The target is an archaeal ParB/Sulfiredoxin domain-containing protein.

Target sequence: MSGPSPARHILIAPDRGHGVQLGPTLVNLSELHPHEATNPNRVKKSTHMHVRWGAMRSRVIVDAKDHIVIDGHHRLAVAHRLGLQCVPVLLVDPAELRVERRGSHAPLTHAEVVAHVRQRGVMPARSTKYALDGLDVACDVPLDRLRHLAGGSL

Starting minibinder: MRRRRLSLEELREILEGYGLGYVWQILEYLAENYSDEVIRRVVEEDVDDEPFEDILHVIAYEVLGDRRRLSDEDKAELLRAIAEEIRRQRRR

Predicted structure:
């Protein structure tokens, strides 16, 4: 495909109920569904880092339809470990997601990932590689904001 | 301005202030063992560690104004630039 960049086609789906704010979309942890297991040592390191940062500085990438977590599983685990209520997200249109099996590069579709999560639970850590390059993931959301539900005013 | 030369003192202070001294050690390793092969291996094996990847994104945003998720090539270029600056300062 020599046409539009794949990164341009993984743009944010319309925000459903997260409103008119110019800041990042926040989504409650209870609405998010990881697709990969995490590494406990990486969760520990990431927790340490986020406590010292006092903020989350990269958005969790989430499919807009089923709220499957595409990238940011360790940040989600950090949020649970710290007792946070929500995380900043980048919602993406699942029709535009491209994925392959990590290592082998064997074909895999996002629909197959969703089906796996629904039927069998999370996949082993580092099982997938999504094409996410170029997405606008930077943010700067204080952890104090994330201690409140997404619908709350700050 | 966010697009400026990388300051090693600023970078080290950021990393140590966040408890990421191991990241600084890896950067020093890259400076001491500088080659395209070593940089590529670090991108694949060490930067795939989410805290390291996250700090590279923060560095890209703070130093270069780049909000994008970095490709492996972008990560390698950033690591190369950091390693070159460490090497440059050590020759002084």
């Amino acid at each position: 495909m020599s046409g539009p960049s794949p990164a341009r086609h993984i743009l944010i789906a319309p925000d459903r109920g997260h409103g008119v704010q110019l800041g990042p979309t926040l989504v409650n942890l209870s609405e998010l569904h990881p697709h990969e297991a995490t590494n406990p040592n990486r969760v520990k390191k990431s927790t340490h880092m986020h406590v010292r940062w006092g903020a989350m500085r990269s958005r969790v990438i989430v499919d807009a339809k089923d709220h499957i977590v595409i990238d940011g599983h360790h940040r989600l685990a950090v949020a649970h470990r710290l007792g946070l209520q929500c995380v900043p997200v980048l919602l993406v249109d699942p029709a535009e997601l491209r994925v392959e099996r990590r290592g082998s590069h064997a074909p895999l579709t996002h629909a197959e990932v969703v089906a796996h999560v629904r039927q069998r639970g999370v996949m082993p850590a580092r099982s997938t590689k999504y094409a996410l390059d170029g997405l606008d993931v930077a943010c700067d959301v204080p952890l104090d904001r994330l201690r409140h539900l997404a619908g709350g005013s700050l | 301005m966010r697009r400026r030369r990388l300051s090693l003192e600023e970078l080290r202070e950021i990393l140590e202030g966040y408890g990421l001294g191991y990241v600084w050690q890896i950067l020093e390793y890259l400076a001491e063992n500088y080659s395209d092969e070593v940089i590529r291996r670090v991108v694949e094996e060490d930067v795939d560690d989410e805290p390291f990847e996250d700090i590279l994104h923060v560095i890209a945003y703070e130093v270069l104004g780049d909000r994008r998720r970095l490709s492996d090539e972008d990560k390698a270029e950033l690591l190369r630039a950091i390693a070159e600056e460490i090497r440059r300062q050590r020759r002084r």

Nothing here is measured in a lab: the structures are computed, and each effect is judged by how a prediction model rates the interface.

## Asp49Phe

Asp49Phe is predicted to impair binding. In the starting design, this binder loop residue rests against the target's Arg42 and forms a salt bridge with it. Phenylalanine cannot pair with that charge, which may be why the variant has no reliable pose.

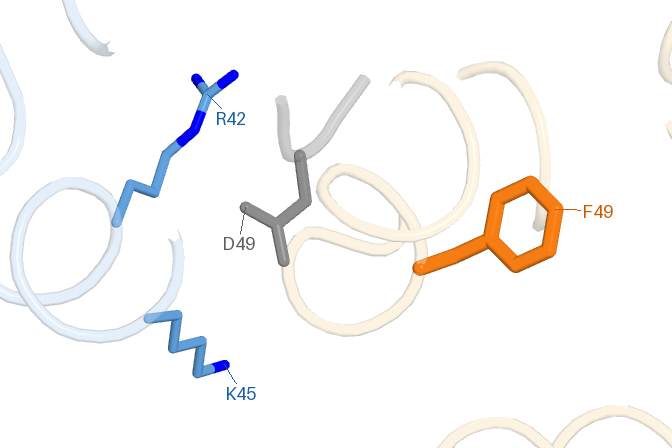
Asp49Phe is overlaid on the earlier pose near target Arg42 and Lys45, with the old side chain gray, the new one orange and target residues blue. Dashes in these pictures mark polar contacts in a single prediction; the text follows the consensus of the predictions, so the two can differ.

## Arg68Phe

With Arg68Phe, computed binding goes down sharply. The binder's Arg68 sits in another loop, touching the target's Gly134. An aromatic ring there leaves the model unsure where the binder belongs, a big effect for such a modest contact.

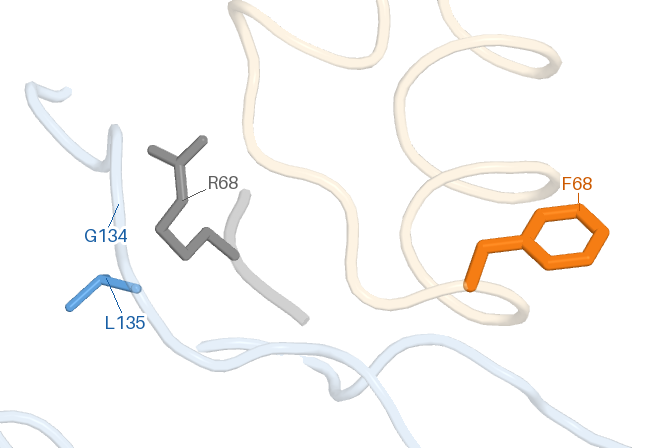
Arg68Phe is overlaid on the earlier pose beside target Gly134 and Leu135.

## Arg68Ile

Arg68Ile underperforms badly in silico. Again, no dependable pose replaces the one with Arg68 against target Gly134. Isoleucine is smaller than phenylalanine, so ring bulk alone is unlikely to be the trouble.

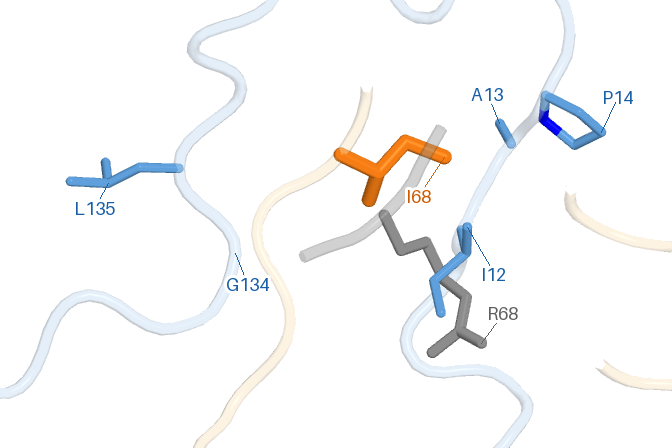
Arg68Ile is shown with target Ile12, Ala13, Pro14, Gly134 and Leu135.

## Glu50Ser

Glu50Ser is predicted to be very harmful. The binder's loop residue Glu50 lies against target His74, hydrogen-bonds to its side chain and backbone, and forms a salt bridge with target Arg75. Serine probably lacks the reach and charge to substitute, and the pose becomes uncertain.

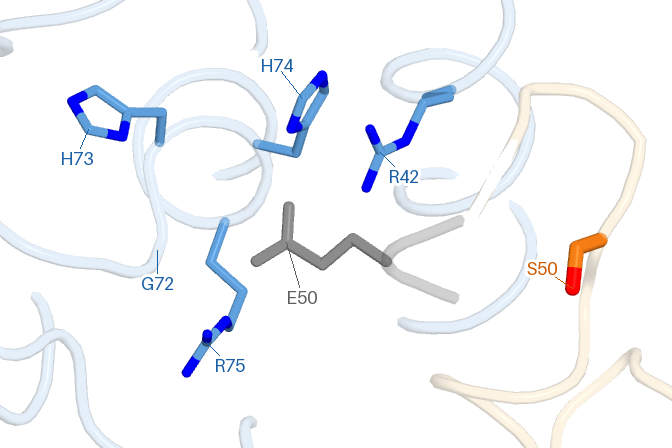
Glu50Ser is overlaid on the earlier pose near target Arg42, His74 and Arg75.

## Arg67Asn

Computed binding drops steeply with Arg67Asn. Despite the nearby positive charge of target Arg59, the binder's Arg67 makes a salt bridge with target Asp136, packs against Asp136 and Ala138, and hydrogen-bonds to the backbone of Val137 and Ala138. Asparagine yields no convincing pose, suggesting that this loop needs the long, charged side chain as well as its backbone.

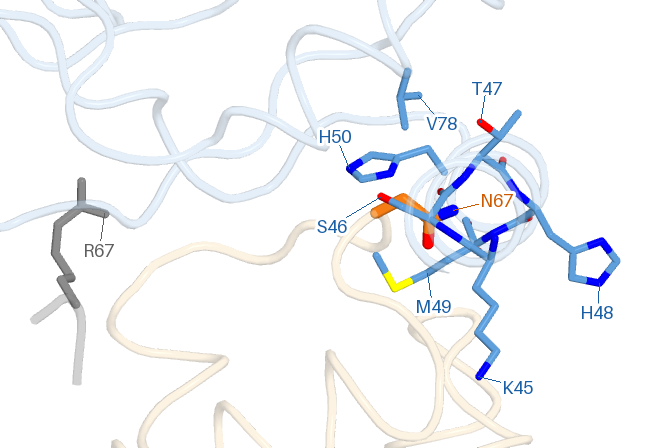
Arg67Asn is overlaid on the earlier pose, with target Lys45 through His50 and Val78 drawn.

## Tyr18Asp

Tyr18Asp outperforms the starting design in silico and becomes the running best. In this binder loop, tyrosine leans on target Trp53, whereas aspartate forms a salt bridge with target Arg52. The pose also shifts: binder Tyr22 meets target Lys45, and binder Asp48 gains a backbone hydrogen bond to target Arg126 and a salt bridge with Lys129. The benefit may come from the new charge pair, the repositioning or both.

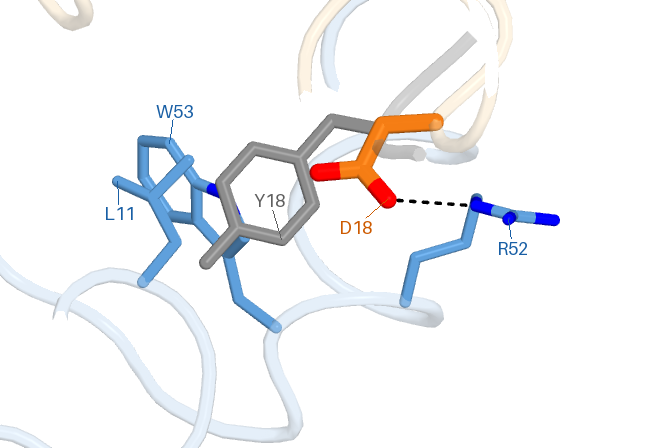
Tyr18Asp is shown near target Arg52 and Trp53, with the old binder overlaid on the new pose.

## Pro51Thr

Against the new running best, Pro51Thr is predicted to impair binding severely. Pro51, in the binder's fourth helix, nestles against Lys45 and Ser46 of a target helix. Threonine gives no trustworthy pose, perhaps because proline's ring both fills that spot and restrains the backbone.

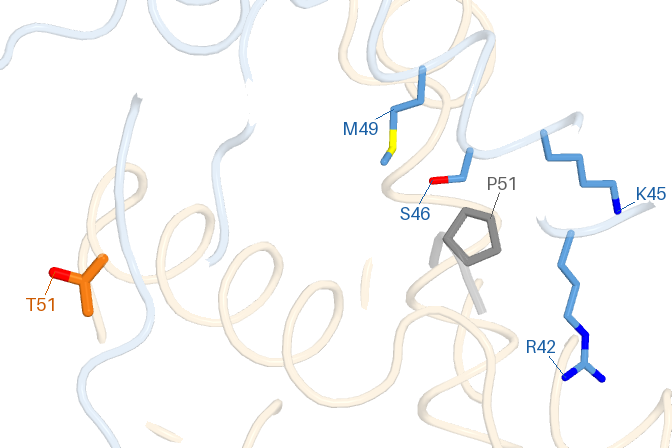
Pro51Thr is overlaid on the earlier pose near target Arg42, Lys45, Ser46 and Met49.

## Val58Ile

Val58Ile underperforms the running best in silico. Farther along the same binder helix, valine touches target Trp53 and Arg57, while isoleucine keeps only Trp53. The binder shifts and its salt bridges rearrange, with binder Asp54 losing target Arg75. Isoleucine's shape seems a poor match for this site.

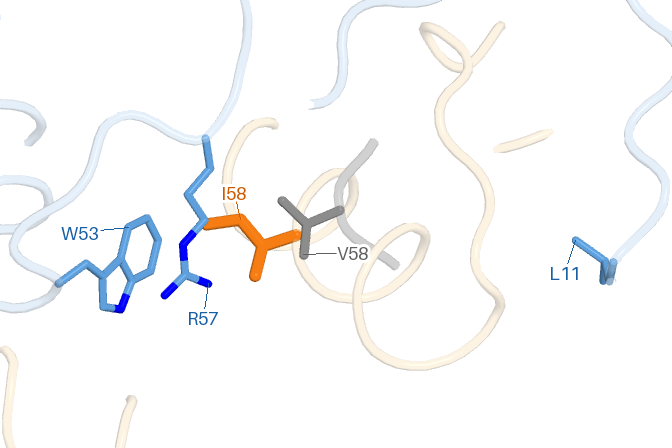
Val58Ile is shown with target Leu11, Trp53 and Arg57.

## Ile14Leu

Ile14Leu is predicted to be harmless, with no clear benefit. Ile14, in the binder's first helix, has no consistent target contact. Leucine reaches target Arg52, but the pose moves and binder Tyr61 loses touch with target Arg16. The changes may offset each other, and the mutation is not kept.

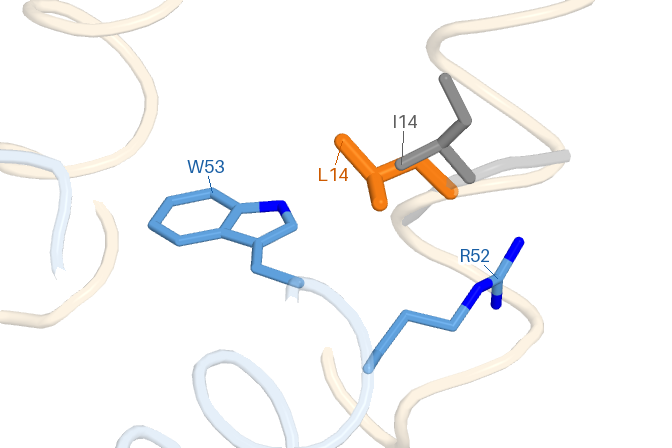
Ile14Leu is shown near target Arg52 and Trp53, with the old binder overlaid on the new pose.

## Arg68Gln

Arg68Gln sends computed binding far down, again without a reliable pose. Polar glutamine does no more to rescue this position than the hydrophobic replacements. All lack arginine's charge and reach, which may matter, though its contact with target Gly134 does not explain why.

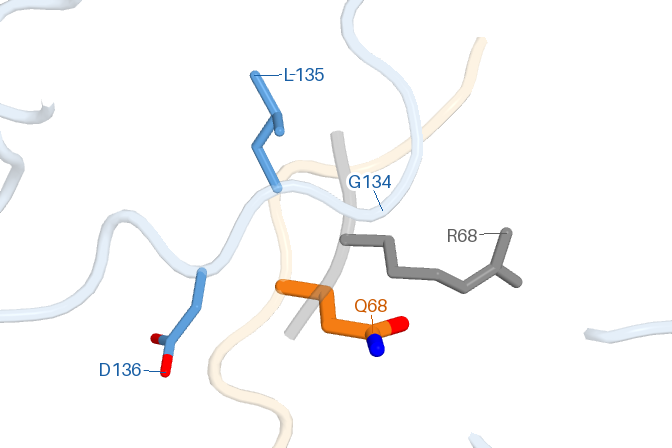
Arg68Gln is shown with target Gly134, Leu135 and Asp136.

## Glu50His

Glu50His is predicted to be harmful. In the running best, binder Glu50 now forms a salt bridge with target Arg42. Histidine instead hydrogen-bonds to target Lys45, and the binder moves, its Asp18 trading target Arg52 for Arg57 and its Asp48 losing target Arg102. Together with the serine variant, this suggests that position 50 needs its negative charge.

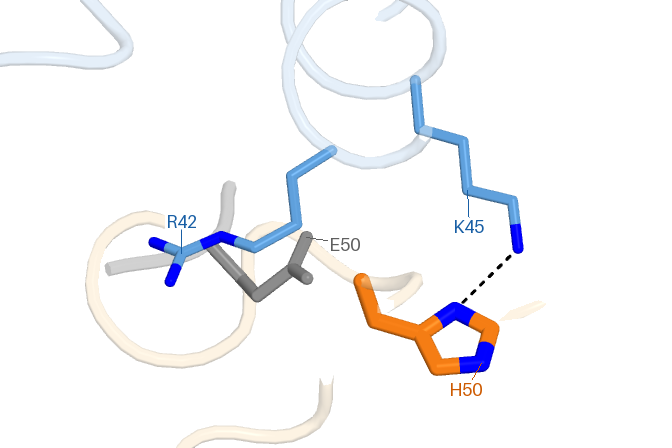
Glu50His is shown near target Arg42 and Lys45, with the old binder overlaid on the new pose.

## Arg69Phe

Arg69Phe is predicted to improve binding and joins Tyr18Asp in the running best. The binder's loop residue Arg69 has a salt bridge with target Asp71 and packs against Leu132 and Val137. Phenylalanine gives up the bridge but keeps that packing and the backbone hydrogen bonds to target Gly134 and Leu135. With a shift in pose, it also packs against target Ile61, Asp71 and Asp133. This largely hydrophobic patch appears to suit a ring better than a charge.

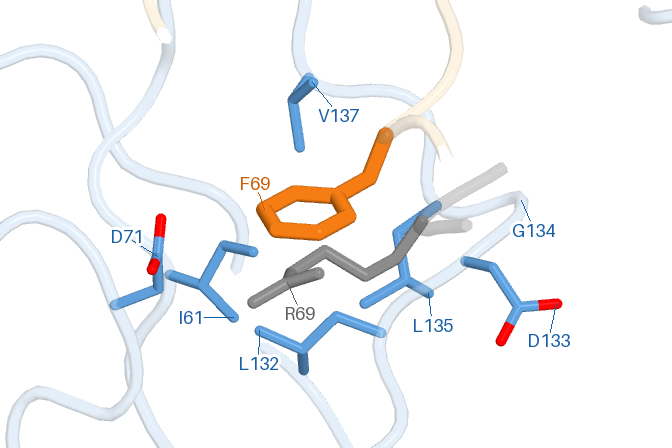
Arg69Phe is shown among target Ile61, Asp71, Leu132 through Leu135, and Val137.

## Leu64Thr

Leu64Thr underperforms heavily in silico. Leu64, in the binder's fourth helix, makes no lasting contact with the target, so contacts cannot explain why the pose becomes uncertain. Threonine is smaller and less suited to helices, and might unsettle the binder's own fold.

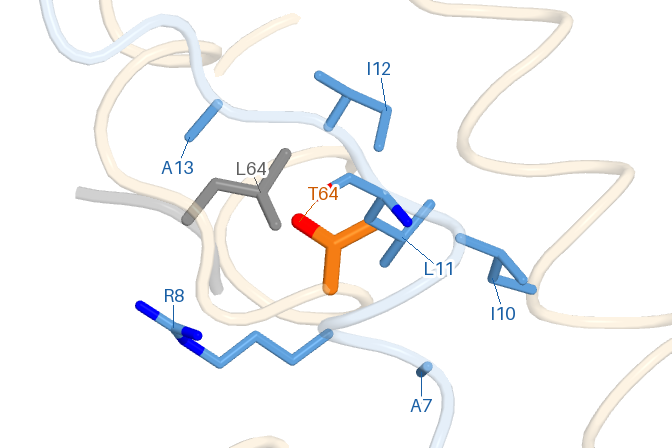
Leu64Thr is overlaid on the earlier pose, with target Ala7, Arg8 and Ile10 through Ala13 drawn.

## Val58Trp

Computed binding goes up with Val58Trp, which is carried forward. Like valine, tryptophan contacts target Trp53 and Arg57, although the pose shifts. Its broad, flat ring plausibly covers these aromatic and positively charged neighbors better. Since isoleucine lost Arg57 and fared worse, shape seems to count for more than simply adding bulk.

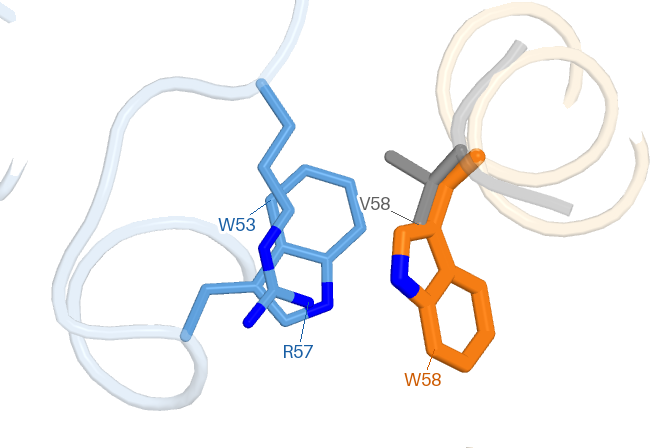
Val58Trp is shown with target Trp53 and Arg57.

## Asp54Val

Asp54Val leaves computed binding essentially unchanged and is not kept. In the binder's fourth helix, Asp54 touches target Met49 and forms a salt bridge with Arg75. Valine packs against target Met49, Trp53 and Arg75, perhaps making up for the lost bridge. Meanwhile, the backbone hydrogen bond to target Arg126 passes from binder Asp48 to Glu44.

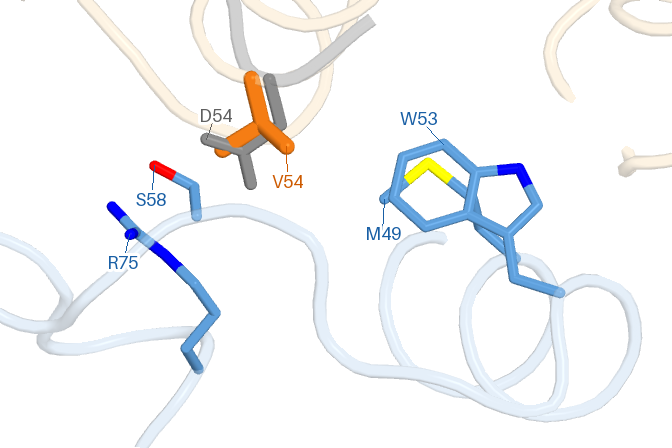
Asp54Val is shown with target Met49, Trp53, Ser58 and Arg75.

## What the predictions favor

The best design combines Tyr18Asp, Arg69Phe and Val58Trp. It far outperforms the start in silico, and its interface is modelled with confidence.

Final sequence: MRRRRLSLEELREILEGDGLGYVWQILEYLAENYSDEVIRRVVEEDVDDEPFEDILHWIAYEVLGDRRFLSDEDKAELLRAIAEEIRRQRRR

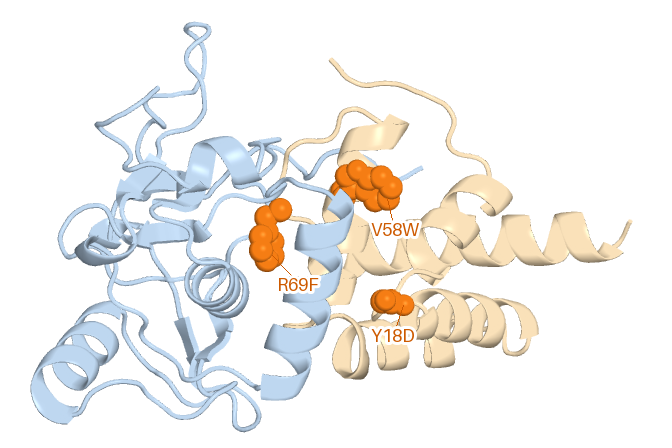
The final complex shows the target in pale blue, the binder in pale orange and the mutated side chains as orange spheres.

The predictions favor an acidic binder loop facing the target's arginines, with Asp49 and Glu50 at target Arg42 and Asp48 at target Arg102 and Arg126. They also prefer aspartate to tyrosine at binder position 18, although its bridge to target Arg52 is not a steady contact in the final model.

In the binder's fourth helix, they favor Pro51 against target Lys45 and Ser46, and a broad aromatic at position 58 against target Trp53 and Arg57. Position 54 accepts either aspartate or valine.

Along the target's loop from Leu132 to Ala138, they favor backbone hydrogen bonding from binder positions 67 and 69, with Arg67 pairing with target Asp136 and Phe69 covering target Ile61, Leu132 and Val137.

The changes to avoid, by these predictions, are removing the charge at binder positions 49, 50, 67 or 68, putting isoleucine at 58, and putting threonine at 51 or 64. Binder Arg68 and Leu64 show that a residue with little or no target contact can still be hard to replace.